Substitutions in a minibinder against FliT

The target is FliT, the flagella biosynthesis chaperone for FliD, from an unclassified Shewanella.

Target sequence: MTSQQSALAQVNQDVAATLAALANTPSEDVNSDDLVSKLQELSLQRQNILDVLLADETLTDVSFWQEQWQLTQTFSQGAIEARDHRQSLLHAGRQTTRHINMYQSIDDNR

Starting binder sequence: MKKKKKKSKEERLEEALEQLLSVLYLMLKHMKKFMEKLLRAAGGGPGSPSLRQFLRIKMKIHFEKLQKEIEELQKQ

Predicted starting complex, target first:
Amino acid sequence: MTSQQSALAQVNQDVAATLAALANTPSEDVNSDDLVSKLQELSLQRQNILDVLLADETLTDVSFWQEQWQLTQTFSQGAIEARDHRQSLLHAGRQTTRHINMYQSIDDNR
Amino acid sequence: MKKKKKKSKEERLEEALEQLLSVLYLMLKHMKKFMEKLLRAAGGGPGSPSLRQFLRIKMKIHFEKLQKEIEELQKQ
């Protein structure tokens, strides 16, 4: 296992842990915003490592690349679920704001 | 009379949604590159045409499903 493969294994574990923490933290909690930012940072680190490994033409182990495909699919599903929960909260908040703004827009336009 | 601007819960949620979308685009980009890498590795050997076909079909299905899901989330 090369140093880049070891770094990938570590960042994959960190992505999985961050997604698990997101799933267990209410989306209303401001601390979940820090977890989303951490996920984005980890995803960029993962991209950089994967780009190096993908350019390595000697790394032809099918099981290794198949594992990365499966992990990426799992990570994508976790991110979609985290987005769905926040989209639902945003949609509910917009309906409440729309009712308030209909009555309060007169005050804002004086 | 000017309201003080503070980042609302709505603005924080919008920022998180944008960050999650960027994560999903990175994942989609990688899935395409993994498919190319796996097909190249499988195609380099004369003994695995059924593995190559299986990988091509399964990976194309998952790639297109993820791409469609991301596009649908952007429209909501």

All structures and changes in binding here come from prediction, not measurement.

What happens when the binder changes leucine 13 to phenylalanine, valine 23 to methionine, methionine 35 to leucine and leucine 38 to arginine? Leu13 starts against target Arg86, Leu89 and Leu90, Val23 against target Leu39, Gln40 and Ser43, and Leu38 against target Val62, Trp65 and Gln66. The mutant is predicted to destabilize the complex greatly. The binder sits differently, with its Phe13 near target Leu22 and Val36 and its Arg38 paired with target Glu57. The larger side chains may not fit the original arrangement. The parent sequence, which changes only when a mutant beats it, stays.

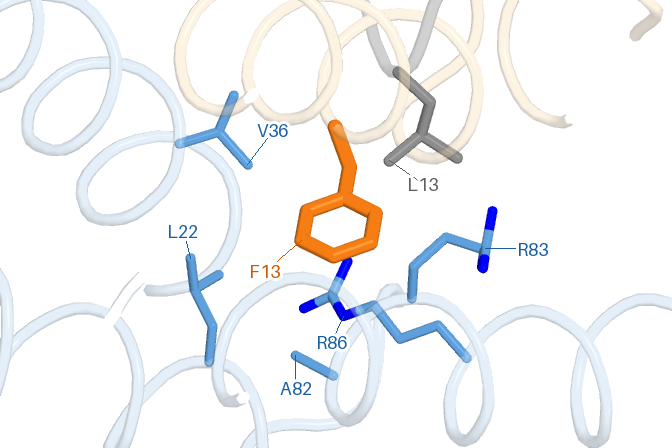
Binder leucine 13 to phenylalanine, with the old binder laid onto the new pose: old side chain gray, new orange, and target Leu22, Val36, Ala82, Arg83 and Arg86 blue. Throughout, dashed lines are the polar contacts of just the one model drawn; some don't hold up in repeat predictions, and the text doesn't count them.

What about alanine 41 to leucine, beside target Thr60, with leucine 73 to methionine, beside target Ile80 and Arg83? The pair is predicted to stabilize the complex and becomes the parent sequence. Binder Leu41 also reaches target Val62, while Met73 keeps its predecessor's contacts. Extra nonpolar coverage is a plausible reason, although neither substitution is tested alone.

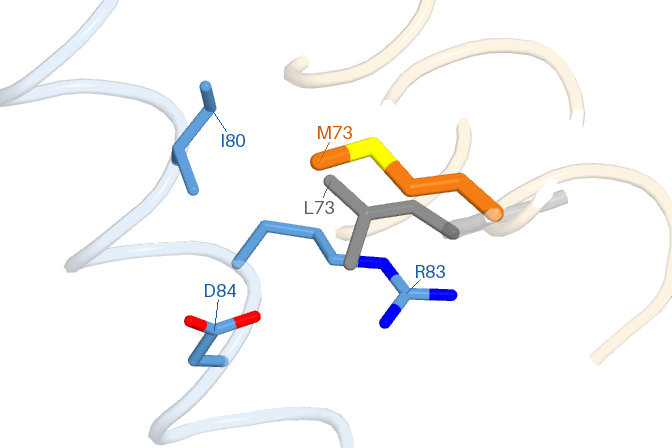
Binder leucine 73 to methionine, with target Ile80, Arg83 and Asp84.

How does the binder fare with leucine 17 to isoleucine and phenylalanine 34 to leucine? The first lies on target Arg83, Arg86 and Gln87, the second among target Leu50, Leu54, Trp65, Gln68 and Trp69. This mutant comes out ahead in the prediction and is carried forward. Binder Ile17 trades target Arg83 for Leu90, and Leu34 lets go of target Leu50 and Leu54. The contacts do not explain the gain, though leucine may fit more easily beside the tryptophans.

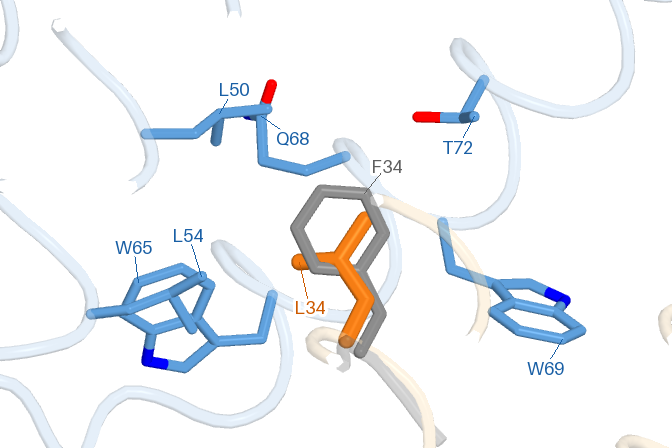
Binder phenylalanine 34 to leucine, with target Leu50, Leu54, Trp65 and Trp69.

What follows from glutamate 10 to glycine, leucine 24 to aspartate, lysine 37 to tryptophan and leucine 38 to isoleucine? Binder Glu10 pairs with target Arg94, Leu24 covers target Ser76, Ala79 and Ile80, and Lys37 and Leu38 rest on target Trp65. The set is computed to be strongly unfavorable and is dropped. The binder shifts, losing the Arg94 salt bridge and a hydrogen bond to the backbone of target Leu59. Its Asp24 pairs with target Arg83, but putting a charge against a largely nonpolar patch is probably costly, and glycine may weaken the helix.

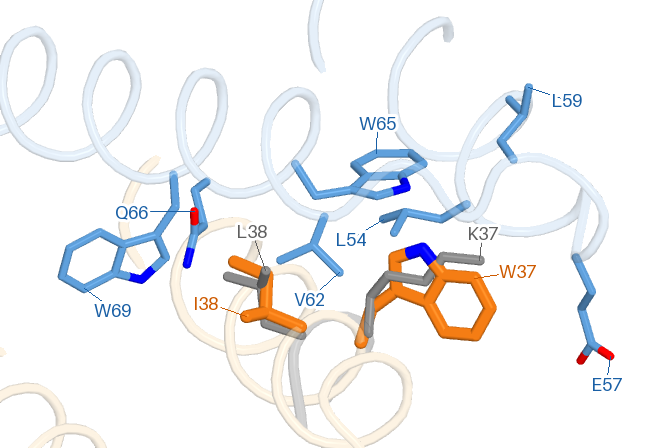
Binder lysine 37 to tryptophan and leucine 38 to isoleucine, with target Leu54, Glu57, Trp65 and Trp69.

What is the effect of leucine 26 to isoleucine, next to target Ser43 and Leu44, plus isoleucine 57 to alanine, which has no lasting target contact? The pair is predicted to be neutral, so the parent sequence stands. Binder Ile26 keeps those neighbors and adds target Gln47, suggesting that either isomer fits.

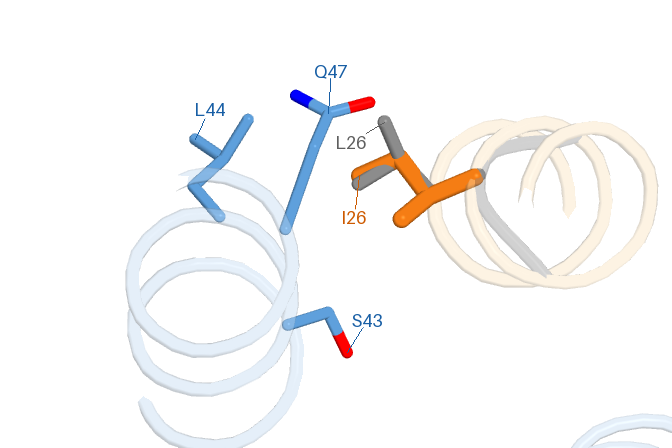
Binder leucine 26 to isoleucine, with target Ser43, Leu44 and Gln47.

What if the binder takes alanine 16 to lysine, histidine 30 to tyrosine, leucine 66 to phenylalanine and glutamate 69 to tryptophan? In order, the old residues touch target Val36, hydrogen-bond to Arg46, rest on Ser76 and graze Ile80. The mutant is predicted to be harmful. Binder Tyr30 bonds to target Asp51 instead, and Phe66 and Trp69 settle on target Ile80, which binder Met73 leaves. Every side chain grows, so crowding may outweigh the new contacts.

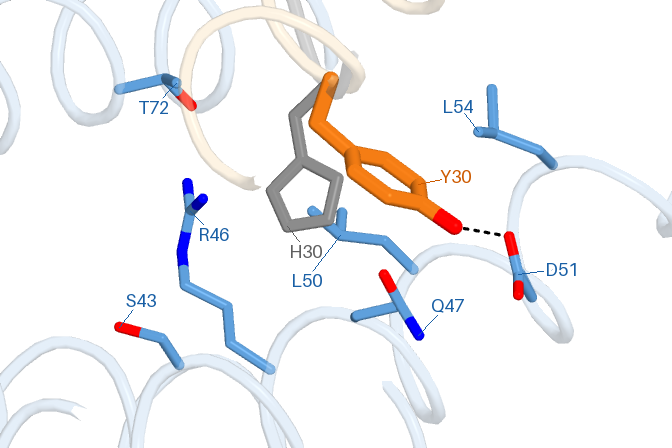
Binder histidine 30 to tyrosine, with target Arg46, Gln47, Leu50 and Asp51.

How do methionine 1 to phenylalanine, glutamine 19 to arginine, lysine 37 to glutamine and methionine 59 to isoleucine perform? Binder Met1 has no settled partner, Gln19 bonds to target Ser37 and Gln40, Lys37 bonds to the backbone of target Leu59, and Met59 touches target Trp69. The combination comes out behind in the prediction. Most contacts survive, but Gln37 lacks the backbone bond. That loss may contribute, though the contacts explain little.

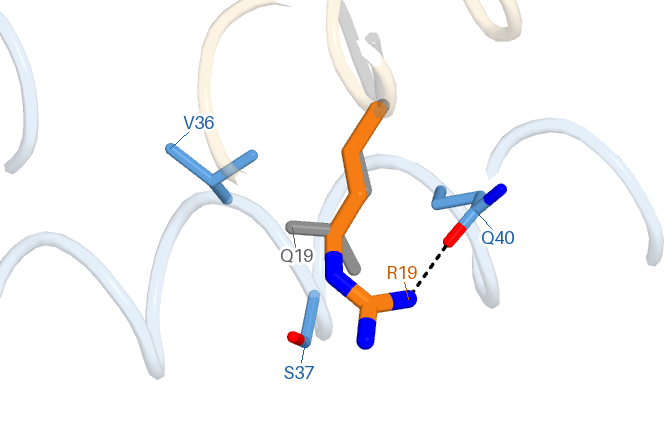
Binder glutamine 19 to arginine, with target Val36, Ser37 and Gln40.

What comes of lysine 9 to arginine, leucine 13 to valine, leucine 24 to isoleucine and leucine 26 to phenylalanine? Their target partners include Glu28, Leu89, Ser76 and Leu44, respectively. The mutant is predicted to be deleterious. Each of those contacts disappears, and binder Phe26 lies on target Gln47 instead. Valine and isoleucine branch close to the backbone and may miss surfaces that leucine reaches at positions 13 and 24.

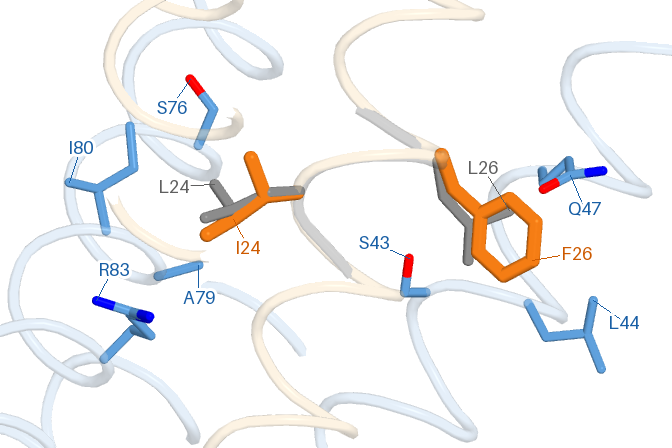
Binder leucine 24 to isoleucine and leucine 26 to phenylalanine, with target Leu44, Gln47, Ser76 and Ile80.

What about methionine 35 to lysine, against target Trp69, with methionine 73 to phenylalanine, against target Ile80 and Arg83? This pair is computed to be unfavorable. Binder Lys35 only brushes the tryptophan, while Phe73 loses target Ile80 and a backbone hydrogen bond with Arg83. Flexible, uncharged methionine may follow these surfaces more closely.

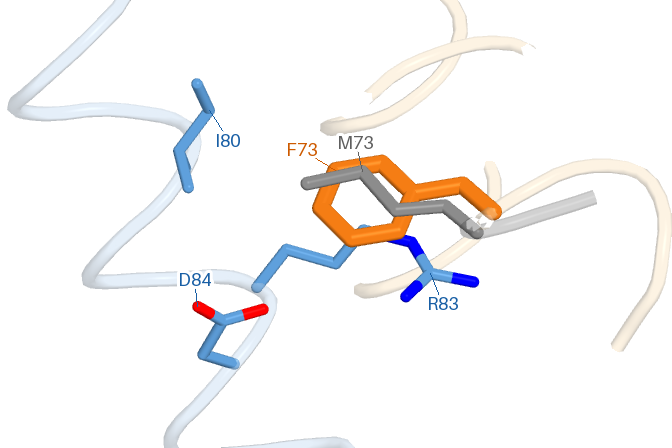
Binder methionine 73 to phenylalanine, with target Ile80, Arg83 and Asp84.

Where do lysine 9 to arginine, leucine 13 to phenylalanine, methionine 31 to lysine and lysine 33 to isoleucine lead? The old residues meet target Glu28, Leu90, Trp69 and Asp51, respectively, among others. The set is predicted to destabilize the complex. Binder Arg9 gains a salt bridge to target Glu28, but the bridge to Asp51 goes, Phe13 leaves target Arg86 and Leu90, and binder positions 31 and 59 lose target Trp69. The new ion pair probably cannot repay these losses.

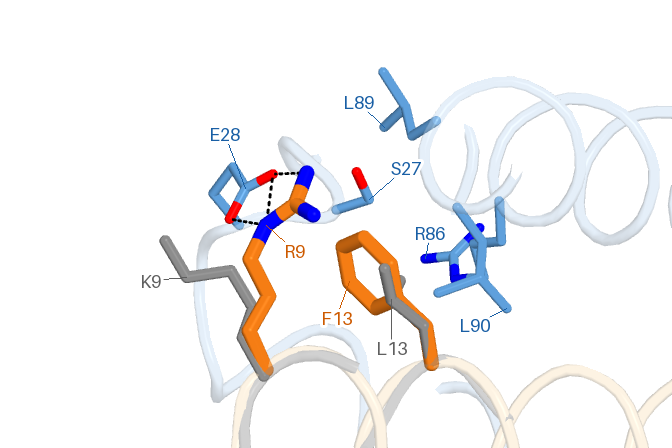
Binder leucine 13 to phenylalanine and lysine 9 to arginine, with target Ser27, Glu28, Arg86, Leu89 and Leu90.

What happens with histidine 30 to alanine, leucine 38 to isoleucine, methionine 59 to leucine and histidine 62 to glutamate? Binder His30 bonds to target Arg46, Leu38 and Met59 touch target Trp69, and His62 rests on target Gln73. The mutant is predicted to be beneficial and becomes the parent sequence. Binder Glu62 hydrogen-bonds to target Trp69 and Gln73, whose side-chain NH groups suit a carboxylate. Binder Leu59 keeps the tryptophan contact, Ile38 loses it, and Ala30 hardly reaches the target. The new bonds may drive the gain, but no substitution is isolated.

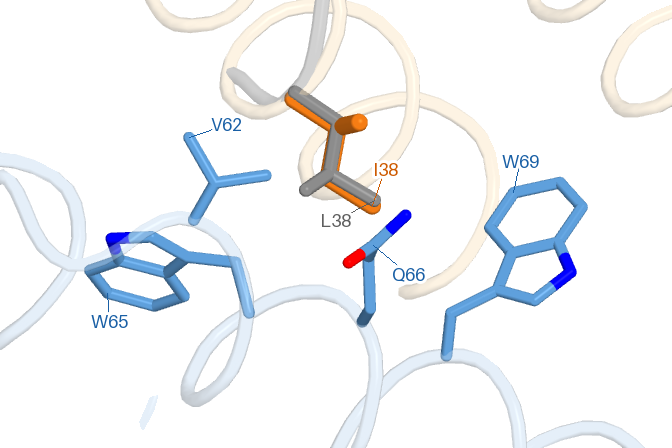
Binder leucine 38 to isoleucine, with target Val62, Trp65, Gln66 and Trp69.

How does the binder respond to isoleucine 17 to alanine, glutamine 19 to asparagine, alanine 30 to histidine and methionine 73 to aspartate? Its Ile17 lies on target Arg86, Gln87 and Leu90, Gln19 on target Val36, Ser37 and Gln40, and Met73 on target Ile80 and Arg83. The mutant comes out far behind in the prediction. Binder Ala17 makes only glancing contact, Asn19 keeps just target Gln40, and Asp73 pairs with target Arg83 but abandons Ile80. Shorter side chains likely sacrifice more packing than His30 restores.

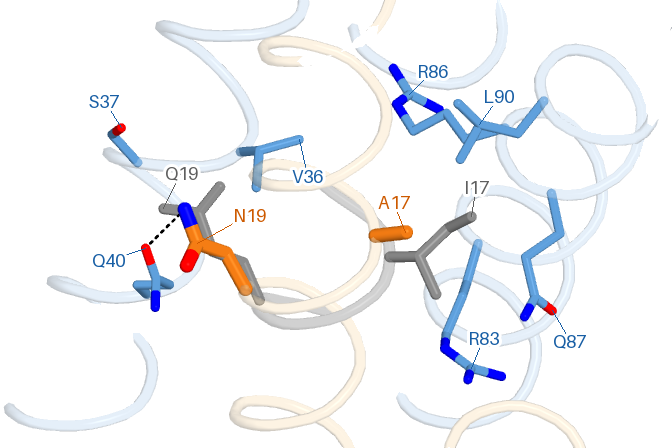
Binder glutamine 19 to asparagine and isoleucine 17 to alanine, with target Ser37, Gln40, Arg86 and Leu90.

What do lysine 4 to phenylalanine and leucine 26 to isoleucine do? Binder Lys4 has no persistent partner, and Leu26 now touches target Ser43, Leu44 and Gln47. The pair is predicted to be harmless but brings no gain, and is not kept. Ile26 holds the same neighbors, again suggesting tolerance for either shape.

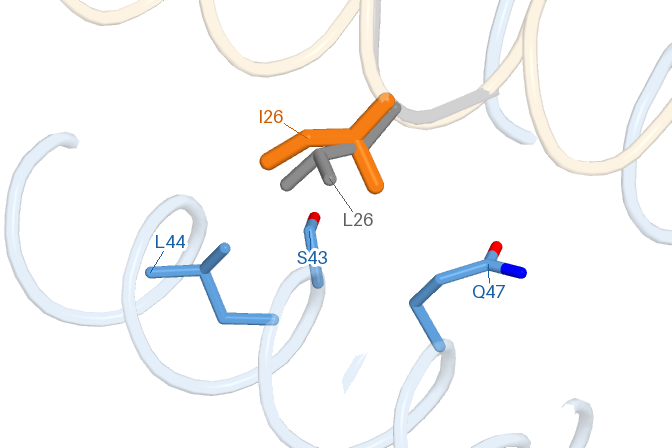
Binder leucine 26 to isoleucine, beside target Ser43, Leu44 and Gln47.

What if lysine 4 to phenylalanine comes with methionine 27 to asparagine, where the methionine lies on target Thr72, Phe75 and Ser76? This mutant is predicted to be deleterious. Binder Asn27 hydrogen-bonds to target Ser76 but loses Phe75. Since binder Phe4 stays off the target and also appears in the preceding neutral mutant, lost nonpolar packing at position 27 is the likelier cause.

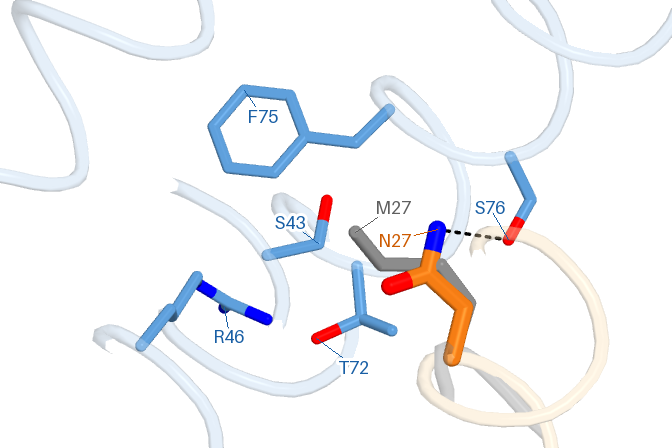
Binder methionine 27 to asparagine, with target Thr72, Phe75 and Ser76.

What results from isoleucine 17 to glutamine, leucine 20 to glycine, isoleucine 38 to leucine and leucine 59 to methionine? Binder Ile17 covers target Arg86, Gln87 and Leu90, Leu20 sits among target Val36, Ala79, Ala82 and Arg83, and the others touch the target's tryptophans. The set is computed to be unfavorable. Positions 38 and 59 keep their partners, but Gln17 exchanges its packing for a bond to target Gln87, and Gly20 merely skims target Val36. Glycine probably leaves a cavity and loosens the helix.

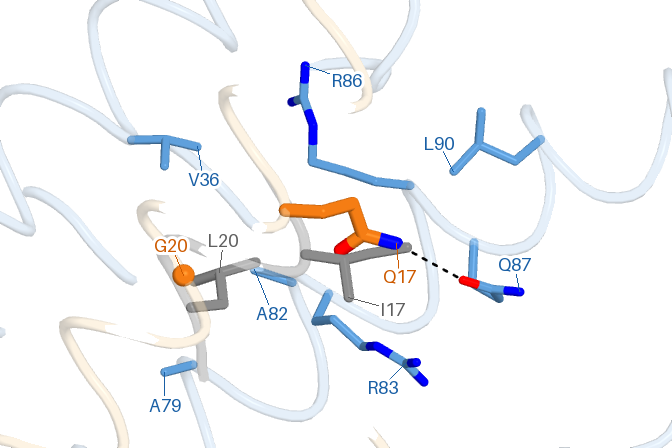
Binder leucine 20 to glycine and isoleucine 17 to glutamine, with target Val36, Ala79, Arg83 and Gln87.

How does lysine 4 to phenylalanine fare alongside methionine 31 to leucine, at a site facing target Trp69, Thr72 and Gln73? The mutant is predicted to be neutral, and the parent sequence stays. Binder Leu31 preserves those contacts and Phe4 makes no lasting ones, so a similarly sized nonpolar residue seems sufficient at position 31.

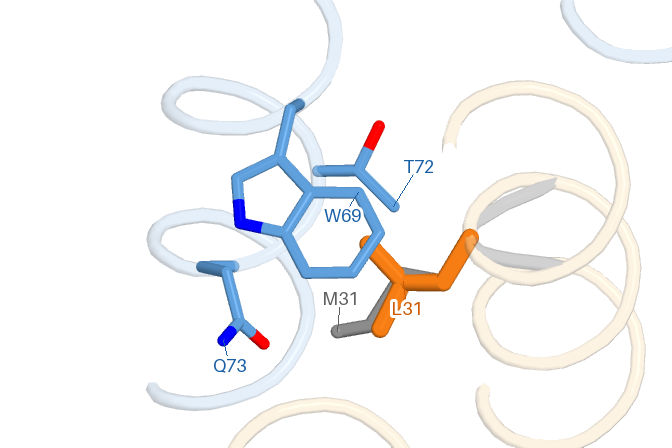
Binder methionine 31 to leucine, with target Trp69, Thr72 and Gln73.

What about leucine 24 to methionine and leucine 66 to methionine, where both leucines touch target Ser76? The pair is predicted to be harmful. Binder Met24 keeps target Ala79 and Ile80 but loses Ser76, while Met66 adds target Ile80. Every replacement tried at position 24 loses packing against that serine, hinting that leucine's shape matters, although each comes with other substitutions.

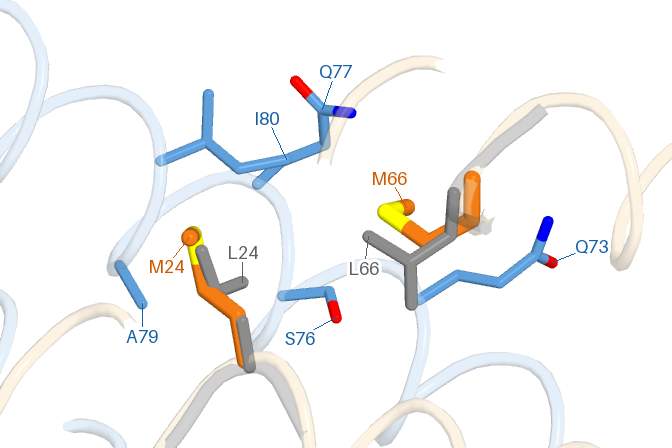
Binder leucine 24 to methionine and leucine 66 to methionine, with target Ser76, Ala79 and Ile80.

The best design comes out far ahead of the start in the prediction, with a confidently modelled interface. It carries leucine 17 to isoleucine, histidine 30 to alanine, phenylalanine 34 to leucine, leucine 38 to isoleucine, alanine 41 to leucine, methionine 59 to leucine, histidine 62 to glutamate and leucine 73 to methionine.

Final binder sequence: MKKKKKKSKEERLEEAIEQLLSVLYLMLKAMKKLMEKILRLAGGGPGSPSLRQFLRIKLKIEFEKLQKEIEEMQKQ

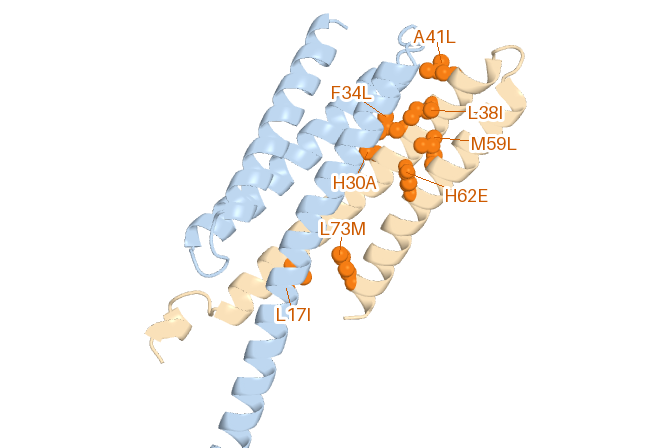
The final complex, with the target pale blue, the binder pale orange and side chains that differ from the start as orange spheres.

Against FliT, the predictions favor a stripe of medium-sized nonpolar side chains along the binder's first helix. Binder Leu13, Ile17, Leu20, Leu24 and Met27 follow the target from Leu90 to Thr72, with Val23 on target Leu39. Methionine or leucine at binder position 31, with Leu34, Met35, Ile38 and Leu41, surrounds target Trp65 and Trp69. From the second helix, Leu59 meets target Trp69 and Met73 meets target Ile80.

The favored designs also make specific polar contacts: binder Glu10 and Glu14 with target Arg94, Gln19 with target Ser37 and Gln40, Lys33 with target Asp51, Lys37 with the target backbone, and Glu62 with target Trp69 and Gln73. Binder position 30 can be small, and 26 accepts leucine or isoleucine. Although these preferences are inferred from grouped substitutions, the predictions argue against adding bulky aromatics, charges, glycine or short polar residues to the nonpolar stripe, even when a new hydrogen bond or salt bridge appears.